Antibody variants against a DUF493 domain-containing protein

The target is a DUF493 domain-containing protein from Spirochaetaceae, with this sequence: MKQELQFPLIYDLRVIYGGVATEGISKITRLLKDLSIECCNEVIKPGGKPNLSRLAFSITLISKEQMDSLYSNLNSVPGIKWAT

We start from these antibody heavy (HC) and light (LC) variable domains, each numbered sequentially: VH: EVKLHQSGAELVNPGASVKISCKAPGYTFTSKWVEWVKQRPGHGLEWIGEIHTGNGDTNYNEKFKDKATFTADTSSNTAYMQLSSLTSDDSAVYYCAKLGFAYWGQGTTVTVSS VL: DIELTQSPSSMYASLGERVTITCKASQDVRKHFNWFQQKPGKSPKTLIYHASLLMDGVPSRFSGSGSGQDYSLIISSLEFEDMGIYYCLQKGSIPYTFGGGTKLELK

Co-folded model of the target and the binder:
């Protein structure tokens, strides 16, 4: 039997953003705060290219409903190429 | 309940400026967006705008972009709102909020003398 | 700007009654929607975020529902401490906007 997720959950949200890193940070952290998701760390990871930023966010998810809301809303952020 | 701390009440002359601060307790809220809200008695609430205290990025409500200027001190996680060219219409209680309006400050009353 | 039409503007209710407050947005706000309470002379206290998620420490008699343009706040059994003004807020599109408020008074 697979174990269900236990909340609160510290999650490493990783994003590939098609644009400048500071713009991506602002857009993604606006979504996070609008969902009332606490974000304790925002990291620009090495290995980006012009027009492609690698971003990581340390977030706290307090329920499955909040997690589901995050993923359903990530698709609405312009410029996200990929998110985990 | 944890609350954001705002600077104290202001009594100011017309045409002057005022600067209001908003600070989260040092280790409790790491989210960096701060929202600003105006409430006049009997007139409801209006969003003034927001600032990201880490990188200084801002979004202003068009109604307030010539009235309010946001700044921040990243090292202390403190946001500031300056209101300029004050008139009696600017007399209000001003709130800051964080985490998508999950948490609010205690409010700062600004009174512009007539 | 997205307009929020909050109803009713005021109401009387008895202890133990079920209270429903509604808010209609002029556009779809995709559950980017809060409810908060404000008592006289006090700062706002958020009850509900993301349309239906309860803030920590908020009594379970409070609930929120809705999607798209139509949202509701429900108090299943009114208590004396629930008197005050209730507001809705959309944060789906800037500028973020607020409902006009509902003053809840004891009958």
């Amino acid at each position: 039997m697979k174990q269900e997720l236990q909340f609160p959950l510290i999650y490493d949200l990783r994003v590939i953003y098609g644009g400048v890193a500071t713009e991506g940070i602002s857009k993604i952290t606006r979504l996070l705060k609008d969902l009332s998701i606490e974000c304790c760390n925002e990291v620009i990871k090495p290995g980006g290219k012009p027009n492609l930023s690698r971003l990581a966010f340390s977030i706290t998810l307090i329920s499955k409903e909040q997690m589901d809301s995050l993923y359903s809303n990530l698709n609405s952020v312009p410029g996200i190429k990929w998110a985990t | 309940e944890v609350k954001l701390h705002q600077s104290g009440a202001e009594l100011v002359n017309p045409g002057a400026s005022v600067k209001i601060s908003c600070k989260a307790p040092g280790y409790t809220f790491t989210s960096k967006w701060v929202e600003w809200v105006k409430q006049r008695p009997g007139h409801g609430l209006e969003w003034i705008g927001e600032i990201h205290t880490g990188n200084g990025d801002t979004n202003y409500n068009e109604k307030f972009k010539d009235k309010a200027t946001f700044t921040a001190d990243t090292s202390s996680n403190t946001a500031y709102m300056q209101l300029s060219s004050l008139t009696s219409d600017d007399s209000a209680v001003y709130y800051c909020a964080k985490l998508g309006f999950a948490y609010w400050g205690q409010g700062t009353t600004v009174t512009v003398s007539s | 700007d997205i307009e929020l039409t909050q109803s009713p503007s005021s109401m009387y209710a008895s202890l133990g009654e079920r209270v429903t407050i509604t808010c209609k947005a002029s556009q779809d706000v995709r559950k980017h929607f809060n409810w908060f309470q404000q008592k006289p002379g006090k700062s706002p206290k958020t009850l509900i975020y993301h349309a239906s998620l309860l803030m920590d420490g908020v009594p379970s008699r409070f609930s929120g529902s809705g999607s798209g343009q139509d949202y509701s706040l429900i108090i299943s059994s009114l208590e004396f401490e629930d008197m005050g003004i209730y507001y809705c807020l959309q944060k789906g599109s800037i500028p973020y906007t607020f409902g006009g408020g509902t003053k809840l008074e004891l009958k």

All structures and changes in binding described here come from computation, and none is a laboratory measurement.

1. We begin with HC Leu99→Ile and LC Leu53→Thr, a pair predicted to be severely damaging. In the parent sequence, HC Leu99 in CDR-H3 lies against the target's loop residues Ser36 and Glu38, and its backbone hydrogen-bonds to Ser36. LC Leu53 in CDR-L2 rests against target Glu65. Isoleucine branches closer to the backbone than leucine, which might disturb that fit, but the variant has no reliable pose to inspect. We keep the starting sequence.

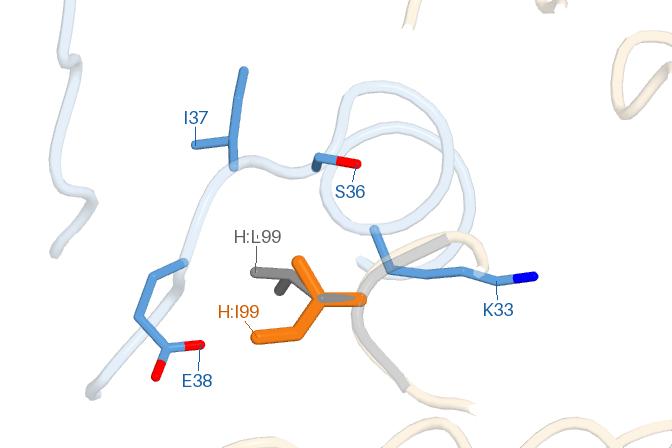
HC Leu99→Ile is overlaid on the parent pose near target Lys33 and Ser36 to Glu38, with the old side chain gray, the new one orange and the target blue. Throughout, dashed lines are the polar contacts of just the one model drawn; the discussion ignores those that don't recur across predictions.

2. Combining HC Leu99→Ile with HC Ala102→Pro is also predicted to be very damaging. Ala102 only grazes target Ser36, but proline would restrict the backbone of this short CDR-H3. Again, the model cannot place the antibody with confidence. The shared isoleucine becomes a suspect, although it has not been tried alone.

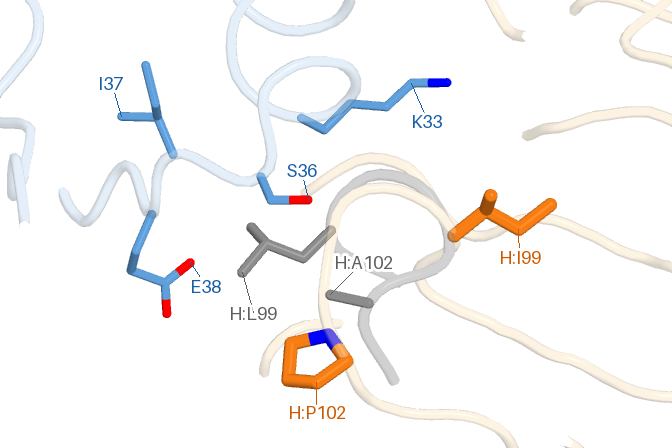
HC Leu99→Ile and Ala102→Pro are overlaid on the parent pose beside target Lys33, Ser36, Ile37 and Glu38.

3. HC Trp33→Ala and HC Glu35→Trp, both in CDR-H1, are predicted to be highly damaging. Trp33 normally spreads across the target helix at Ser26, Thr29, Arg30 and Lys33, with a hydrogen bond to Thr29. Glu35 forms a salt bridge with target Lys33, despite sitting near the like charge of Asp34. Losing both the broad ring and the acid could explain why no dependable pose emerges.

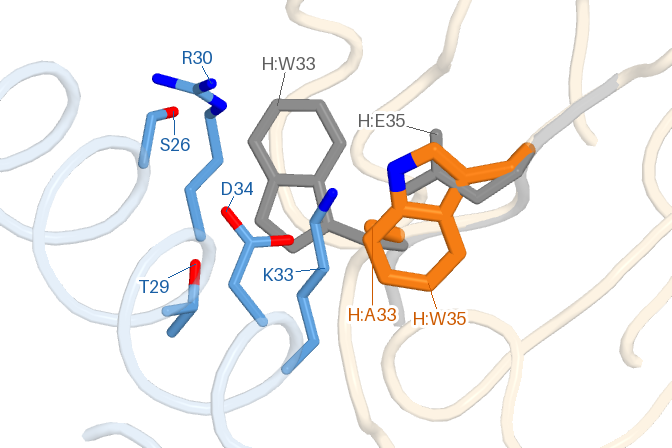
HC Trp33→Ala and Glu35→Trp are superimposed on the parent pose with target Ser26, Thr29, Arg30, Lys33 and Asp34.

4. Next come HC Glu50→Asp and HC Ala102→Leu, which are predicted to be advantageous. The shorter acid in CDR-H2 retains the salt bridges to target Arg30 and Lys33. Leucine makes real contact with target Ser36 where alanine hardly reached, and LC Lys91 gains a hydrogen bond to the same serine. Better packing with charge pairing preserved is a plausible explanation, though we cannot divide the credit. Both mutations enter the parent sequence.

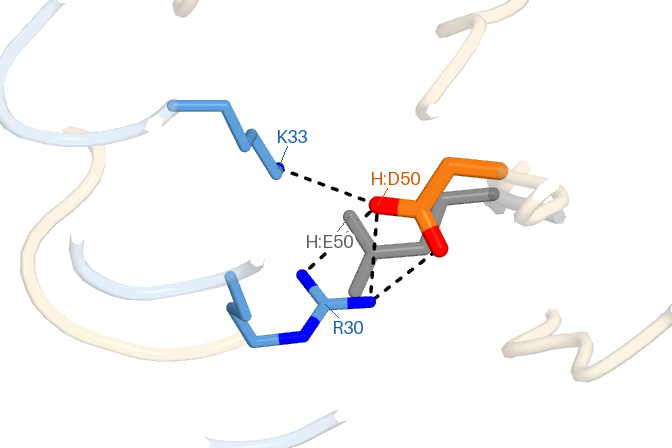
HC Glu50→Asp is shown with target Arg30 and Lys33.

5. For HC Ser31→Gly with LC Tyr96→Phe, the predicted effect is severely damaging. HC Ser31 in CDR-H1 bonds to target Glu38 through its backbone, which glycine would keep but make more flexible. LC Tyr96 in CDR-L3 hydrogen-bonds to target Arg30, Lys33 and Asp34. Phenylalanine lacks the hydroxyl that suits this charged patch. That loss may matter, but we have neither a trustworthy pose nor a separate test.

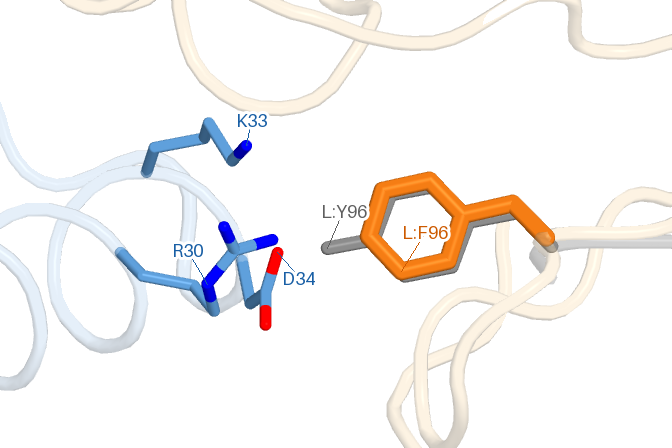
LC Tyr96→Phe appears beside target Arg30, Lys33 and Asp34.

6. HC Asn59→Thr together with LC Arg30→Phe is predicted to be tolerated, with essentially no change. In CDR-H2, threonine hydrogen-bonds to target Arg30, which asparagine only brushed. In CDR-L1, phenylalanine gives up arginine's hydrogen bond to target Asn73 and finds no steady partner. Elsewhere, LC Ile94 gains contact with target Arg30, while LC His50 loses its packing against Ser69. Gains and losses may cancel, and neither mutation is carried forward.

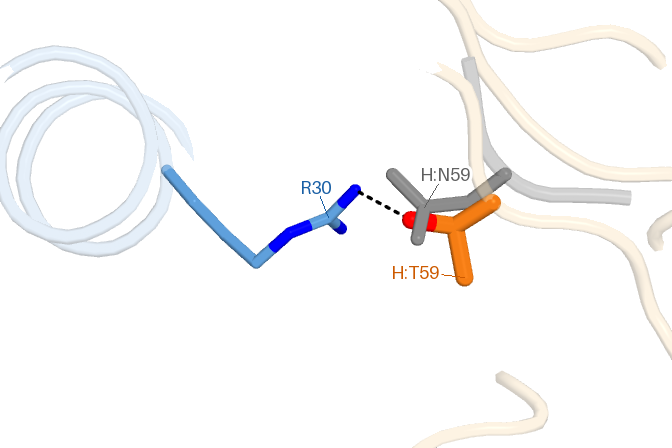
HC Asn59→Thr is shown next to target Arg30.

7. The variant with HC Trp33→Tyr and HC Gly100→Asn is predicted to be very damaging. Tyrosine is still aromatic, but offers the target helix a smaller ring. Gly100 in CDR-H3 comes close enough to target Lys33 for a hydrogen bond between their backbones, and a side chain might obstruct that approach. The modelled pose is too uncertain to check either idea.

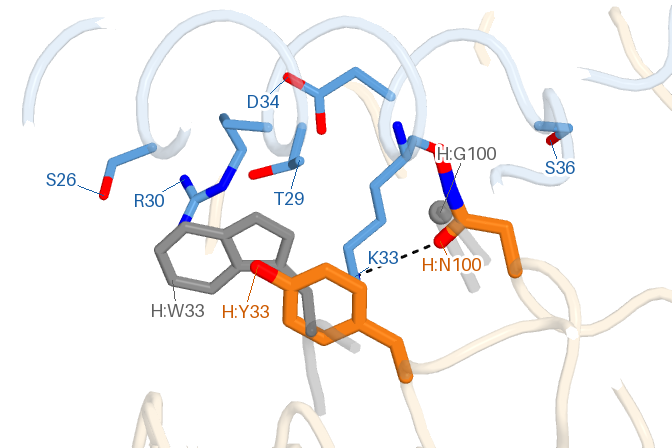
HC Trp33→Tyr and Gly100→Asn are drawn with target Ser26, Thr29, Arg30, Lys33, Asp34 and Ser36.

8. Now take HC Gly100→Leu and LC Tyr96→Trp, predicted to be severely damaging. Both add bulk where the parent hydrogen-bonds to target Lys33. Tryptophan also replaces the hydroxyl serving target Arg30 and Asp34 with a ring nitrogen that can only donate. Crowding is a reasonable guess, since no credible complex is produced.

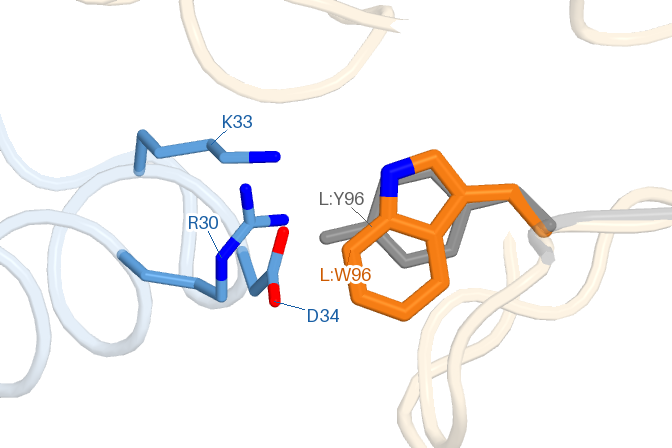
LC Tyr96→Trp is laid over the parent pose at target Arg30, Lys33 and Asp34.

9. HC Asp50→Arg paired with HC Gly100→Asn is likewise predicted to be highly damaging, and leaves the pose unresolved. Arginine puts a positive charge where an acid paired with target Arg30 and Lys33, so we would expect repulsion. However, the glycine that approaches the Lys33 backbone is also gone, and either mutation could be responsible.

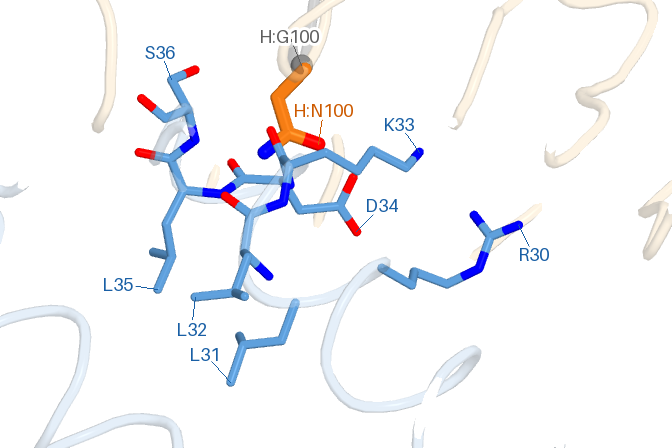
HC Gly100→Asn is overlaid on the parent pose along target residues Arg30 to Ser36.

10. With HC Phe29→Val and HC Asn55→Thr, we get a variant predicted to be advantageous. Position 29 in CDR-H1 scarcely meets target Glu38 before or after. In CDR-H2, Thr55 keeps the hydrogen bond to target Ser26 and adds contact with Ile25, while HC Asp57 settles against Ser26. Threonine's hydroxyl and methyl seem well matched to these polar and hydrophobic neighbors, though valine could contribute indirectly. Both mutations join the parent sequence.

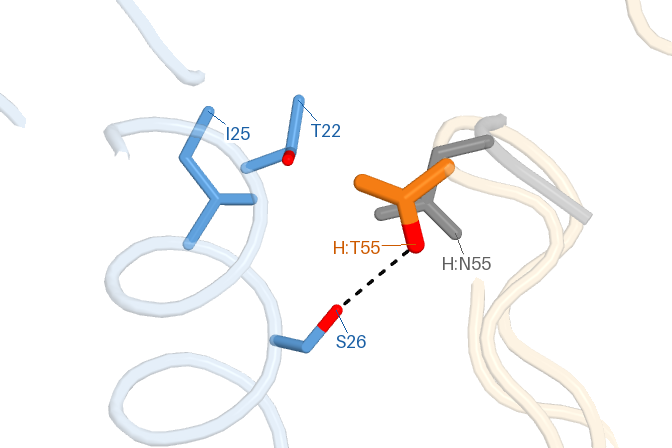
HC Asn55→Thr is shown with target Thr22, Ile25 and Ser26.

11. Introducing HC Thr30→Lys and HC Leu102→Asn is predicted to be damaging. Thr30 in CDR-H1 hydrogen-bonds to target Glu38 and the Cys39 backbone, and touches Cys40. Lysine keeps only the backbone bond to Glu38 and the Cys40 contact, forming no salt bridge. Asn102 trades packing against target Ser36 for a hydrogen bond. Meanwhile, HC Leu99 loses its bond to Ser36, and LC Tyr96 its packing against Asp34. The new polar contact apparently fails to cover these losses.

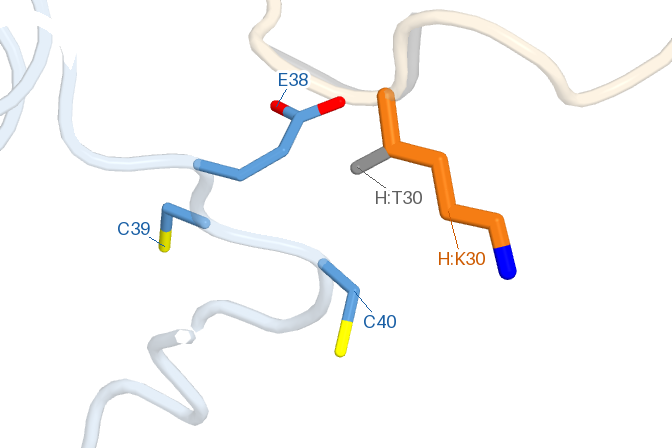
HC Thr30→Lys appears with target Glu38, Cys39 and Cys40.

12. The prediction for HC Thr30→Pro with HC His52→Asn is damaging as well. Proline touches target Glu38 and makes a backbone bond with Cys39, but lacks the hydroxyl and amide hydrogen that threonine can offer Glu38. In CDR-H2, His52 hydrogen-bonds to target Glu42, whereas asparagine merely skims Ser26 and Thr29. HC Lys32 gains a salt bridge to Glu42, yet HC Ser31 and Asp57 lose their bonds to target Glu38 and Ser26, and LC Tyr96 packs less against Asp34. The disturbance seems to spread beyond the mutated sites.

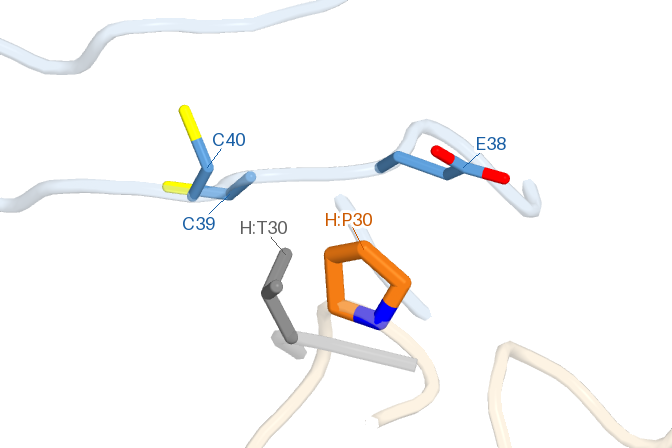
HC Thr30→Pro is shown beside target Glu38, Cys39 and Cys40.

13. When HC His52→Asn is combined with HC Gly100→Ser, the result is predicted to be severely damaging. The histidine that reaches target Glu42 is again removed, and now no reliable pose remains. Since the previous variant kept a pose with Asn52, we may suspect that even serine is too large beside target Lys33, or that the loop needs glycine's backbone freedom.

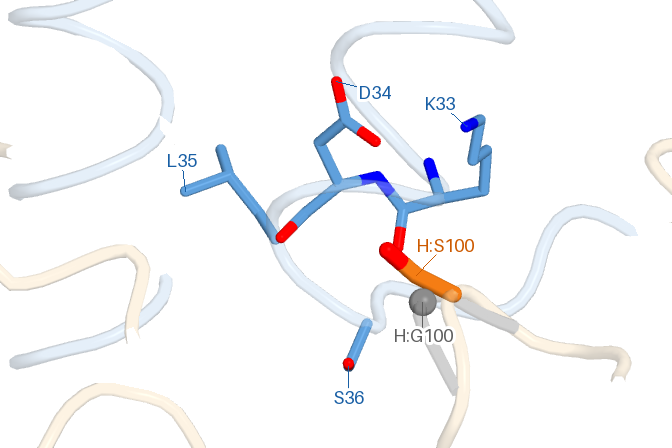
HC Gly100→Ser is superimposed on the parent pose near target Lys33, Asp34, Leu35 and Ser36.

14. LC His32→Leu and LC Leu53→Thr are predicted to be advantageous. In CDR-L1, leucine keeps histidine's contact with target Leu35 but gives up its hydrogen bond to Asn73. Position 53, by now only grazing target Glu65, ends up with no steady contact. Leucine against leucine is a sensible hydrophobic match, but the contacts do not really explain the gain. We carry both forward. Thr53 is acceptable here, which points further toward HC Ile99 as the problem in variant 1.

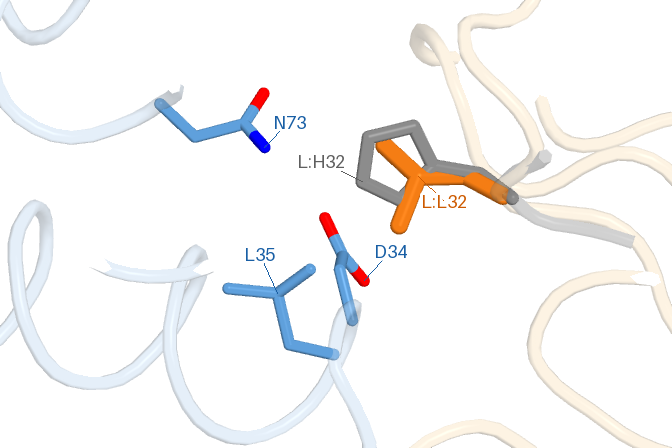
LC His32→Leu is drawn with target Asp34, Leu35 and Asn73.

15. The pair LC Tyr49→Ile and LC Ile94→Gln is predicted to be damaging. Tyr49, a framework residue, lies against target Ser36, while isoleucine only just reaches Ser36 and Ile62. Gln94 in CDR-L3 makes fuller contact with target Arg30 than isoleucine did, but that arginine loses its salt bridge to HC Asp50 and its hydrogen bond to LC Tyr96. HC Leu102 also comes away from target Ser36. Glutamine may be drawing the arginine from better partners while the loop loses support.

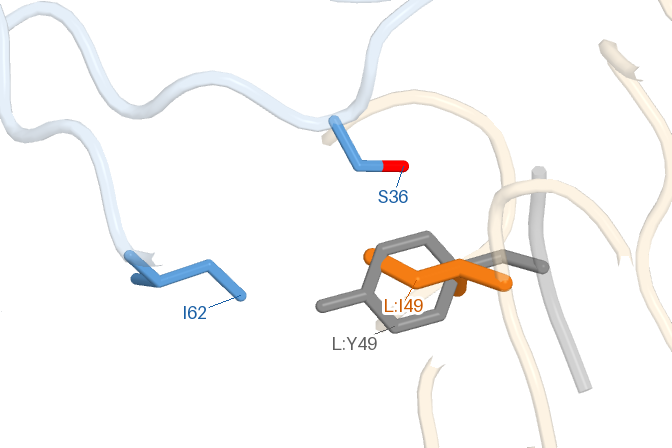
LC Tyr49→Ile is shown with target Ser36 and Ile62.

16. HC Asp50→Thr with LC Tyr49→Asn is predicted to be very damaging. Neutral threonine hardly contacts target Lys33, and the salt bridges from position 50 to Arg30 and Lys33 disappear. Asn49 hydrogen-bonds to target Ser36 in place of the ring's packing. HC Thr55 also loses its hold on target Ile25 and Ser26, and HC Asp57 its packing against Ser26. The missing charge probably loosens CDR-H2, although the missing ring may share the blame.

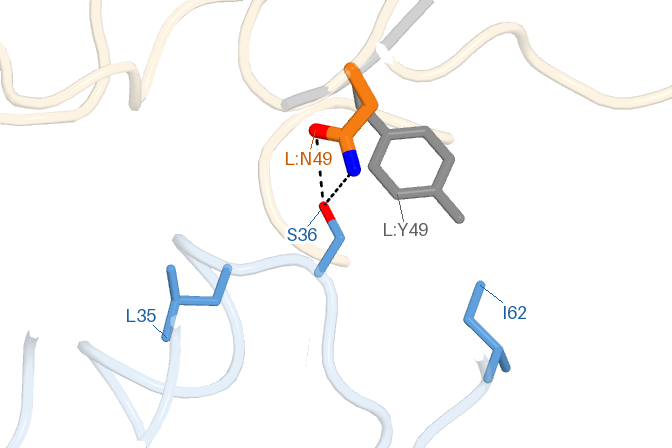
LC Tyr49→Asn appears beside target Leu35, Ser36 and Ile62.

17. For HC Gly100→Leu and LC Tyr96→Val, the prediction is severely damaging, with no dependable pose. Leucine adds bulk at the backbone contact with target Lys33. Valine removes both the ring against target Asp34 and the hydroxyl serving Arg30, Lys33 and Asp34. Neither larger nor smaller replacements for Tyr96 have fared well, though each came with another mutation.

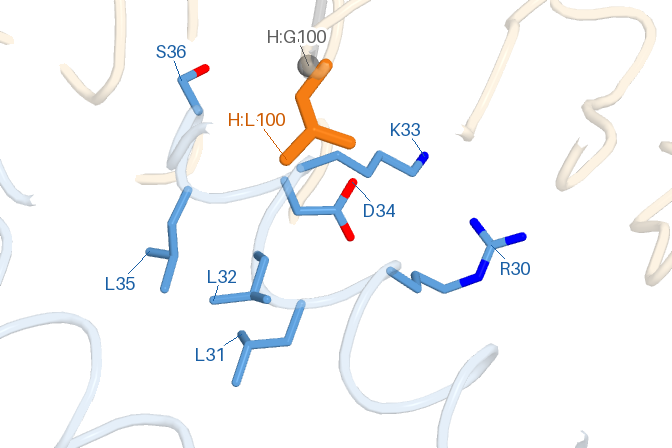
HC Gly100→Leu is overlaid on the parent pose along target residues Arg30 to Ser36.

18. HC Leu99→Tyr together with LC Lys91→Gly is predicted to be highly damaging. Tyrosine may fit poorly where leucine meets target Ser36 and Glu38. Glycine removes the CDR-L3 side chain that lies along target Asp34 and hydrogen-bonds to its backbone and to Ser36. With the pose again uncertain, we cannot separate these effects, and the parent sequence stands.

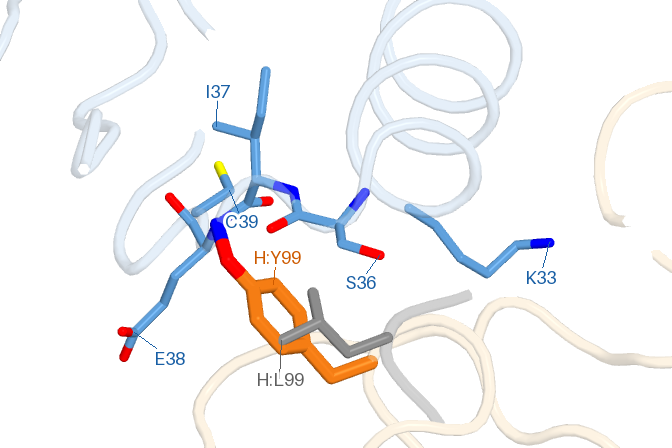
HC Leu99→Tyr is shown with target Lys33 and Ser36 to Cys39.

The best design is therefore variant 14, carrying HC Phe29→Val, Glu50→Asp, Asn55→Thr and Ala102→Leu, with LC His32→Leu and Leu53→Thr. It has a confidently modelled interface and a large predicted advantage over the start. Its sequence is: VH: EVKLHQSGAELVNPGASVKISCKAPGYTVTSKWVEWVKQRPGHGLEWIGDIHTGTGDTNYNEKFKDKATFTADTSSNTAYMQLSSLTSDDSAVYYCAKLGFLYWGQGTTVTVSS VL: DIELTQSPSSMYASLGERVTITCKASQDVRKLFNWFQQKPGKSPKTLIYHASTLMDGVPSRFSGSGSGQDYSLIISSLEFEDMGIYYCLQKGSIPYTFGGGTKLELK

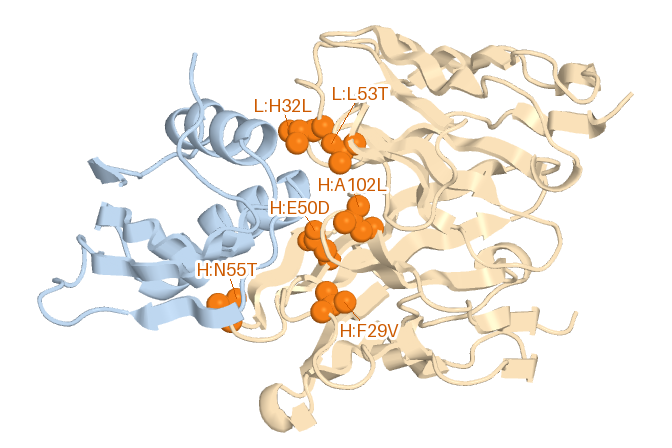
The final complex has the target in pale blue, the antibody in pale orange and the side chains that differ from the start as orange spheres.

So what does this target want? Mutations always came in pairs, so our conclusions about single positions are inferences. Along the target helix, the predictions favor tryptophan at HC 33, acids at HC 35 and HC 50 facing Lys33 and Arg30, and a hydroxyl-bearing tyrosine at LC 96. They favor glycine at HC 100 for the close backbone approach, and threonine at HC 55 beside target Ile25 and Ser26.

Around target Leu35 and Ser36, they favor packing from leucines at HC 99, HC 102 and LC 32 and tyrosine at LC 49, supported by hydrogen bonds from LC Lys91. Toward the target strand, HC Thr30 and His52 supply hydrogen bonds to Glu38, Cys39 and Glu42. LC 30 and HC 59 appear more forgiving.

The predictions argue against adding a side chain at HC 100, neutralizing or reversing the charge at HC 50, reshaping HC Leu99 or replacing the central aromatics. They also argue against trading the packing around target Ser36 for a hydrogen bond from a small polar residue.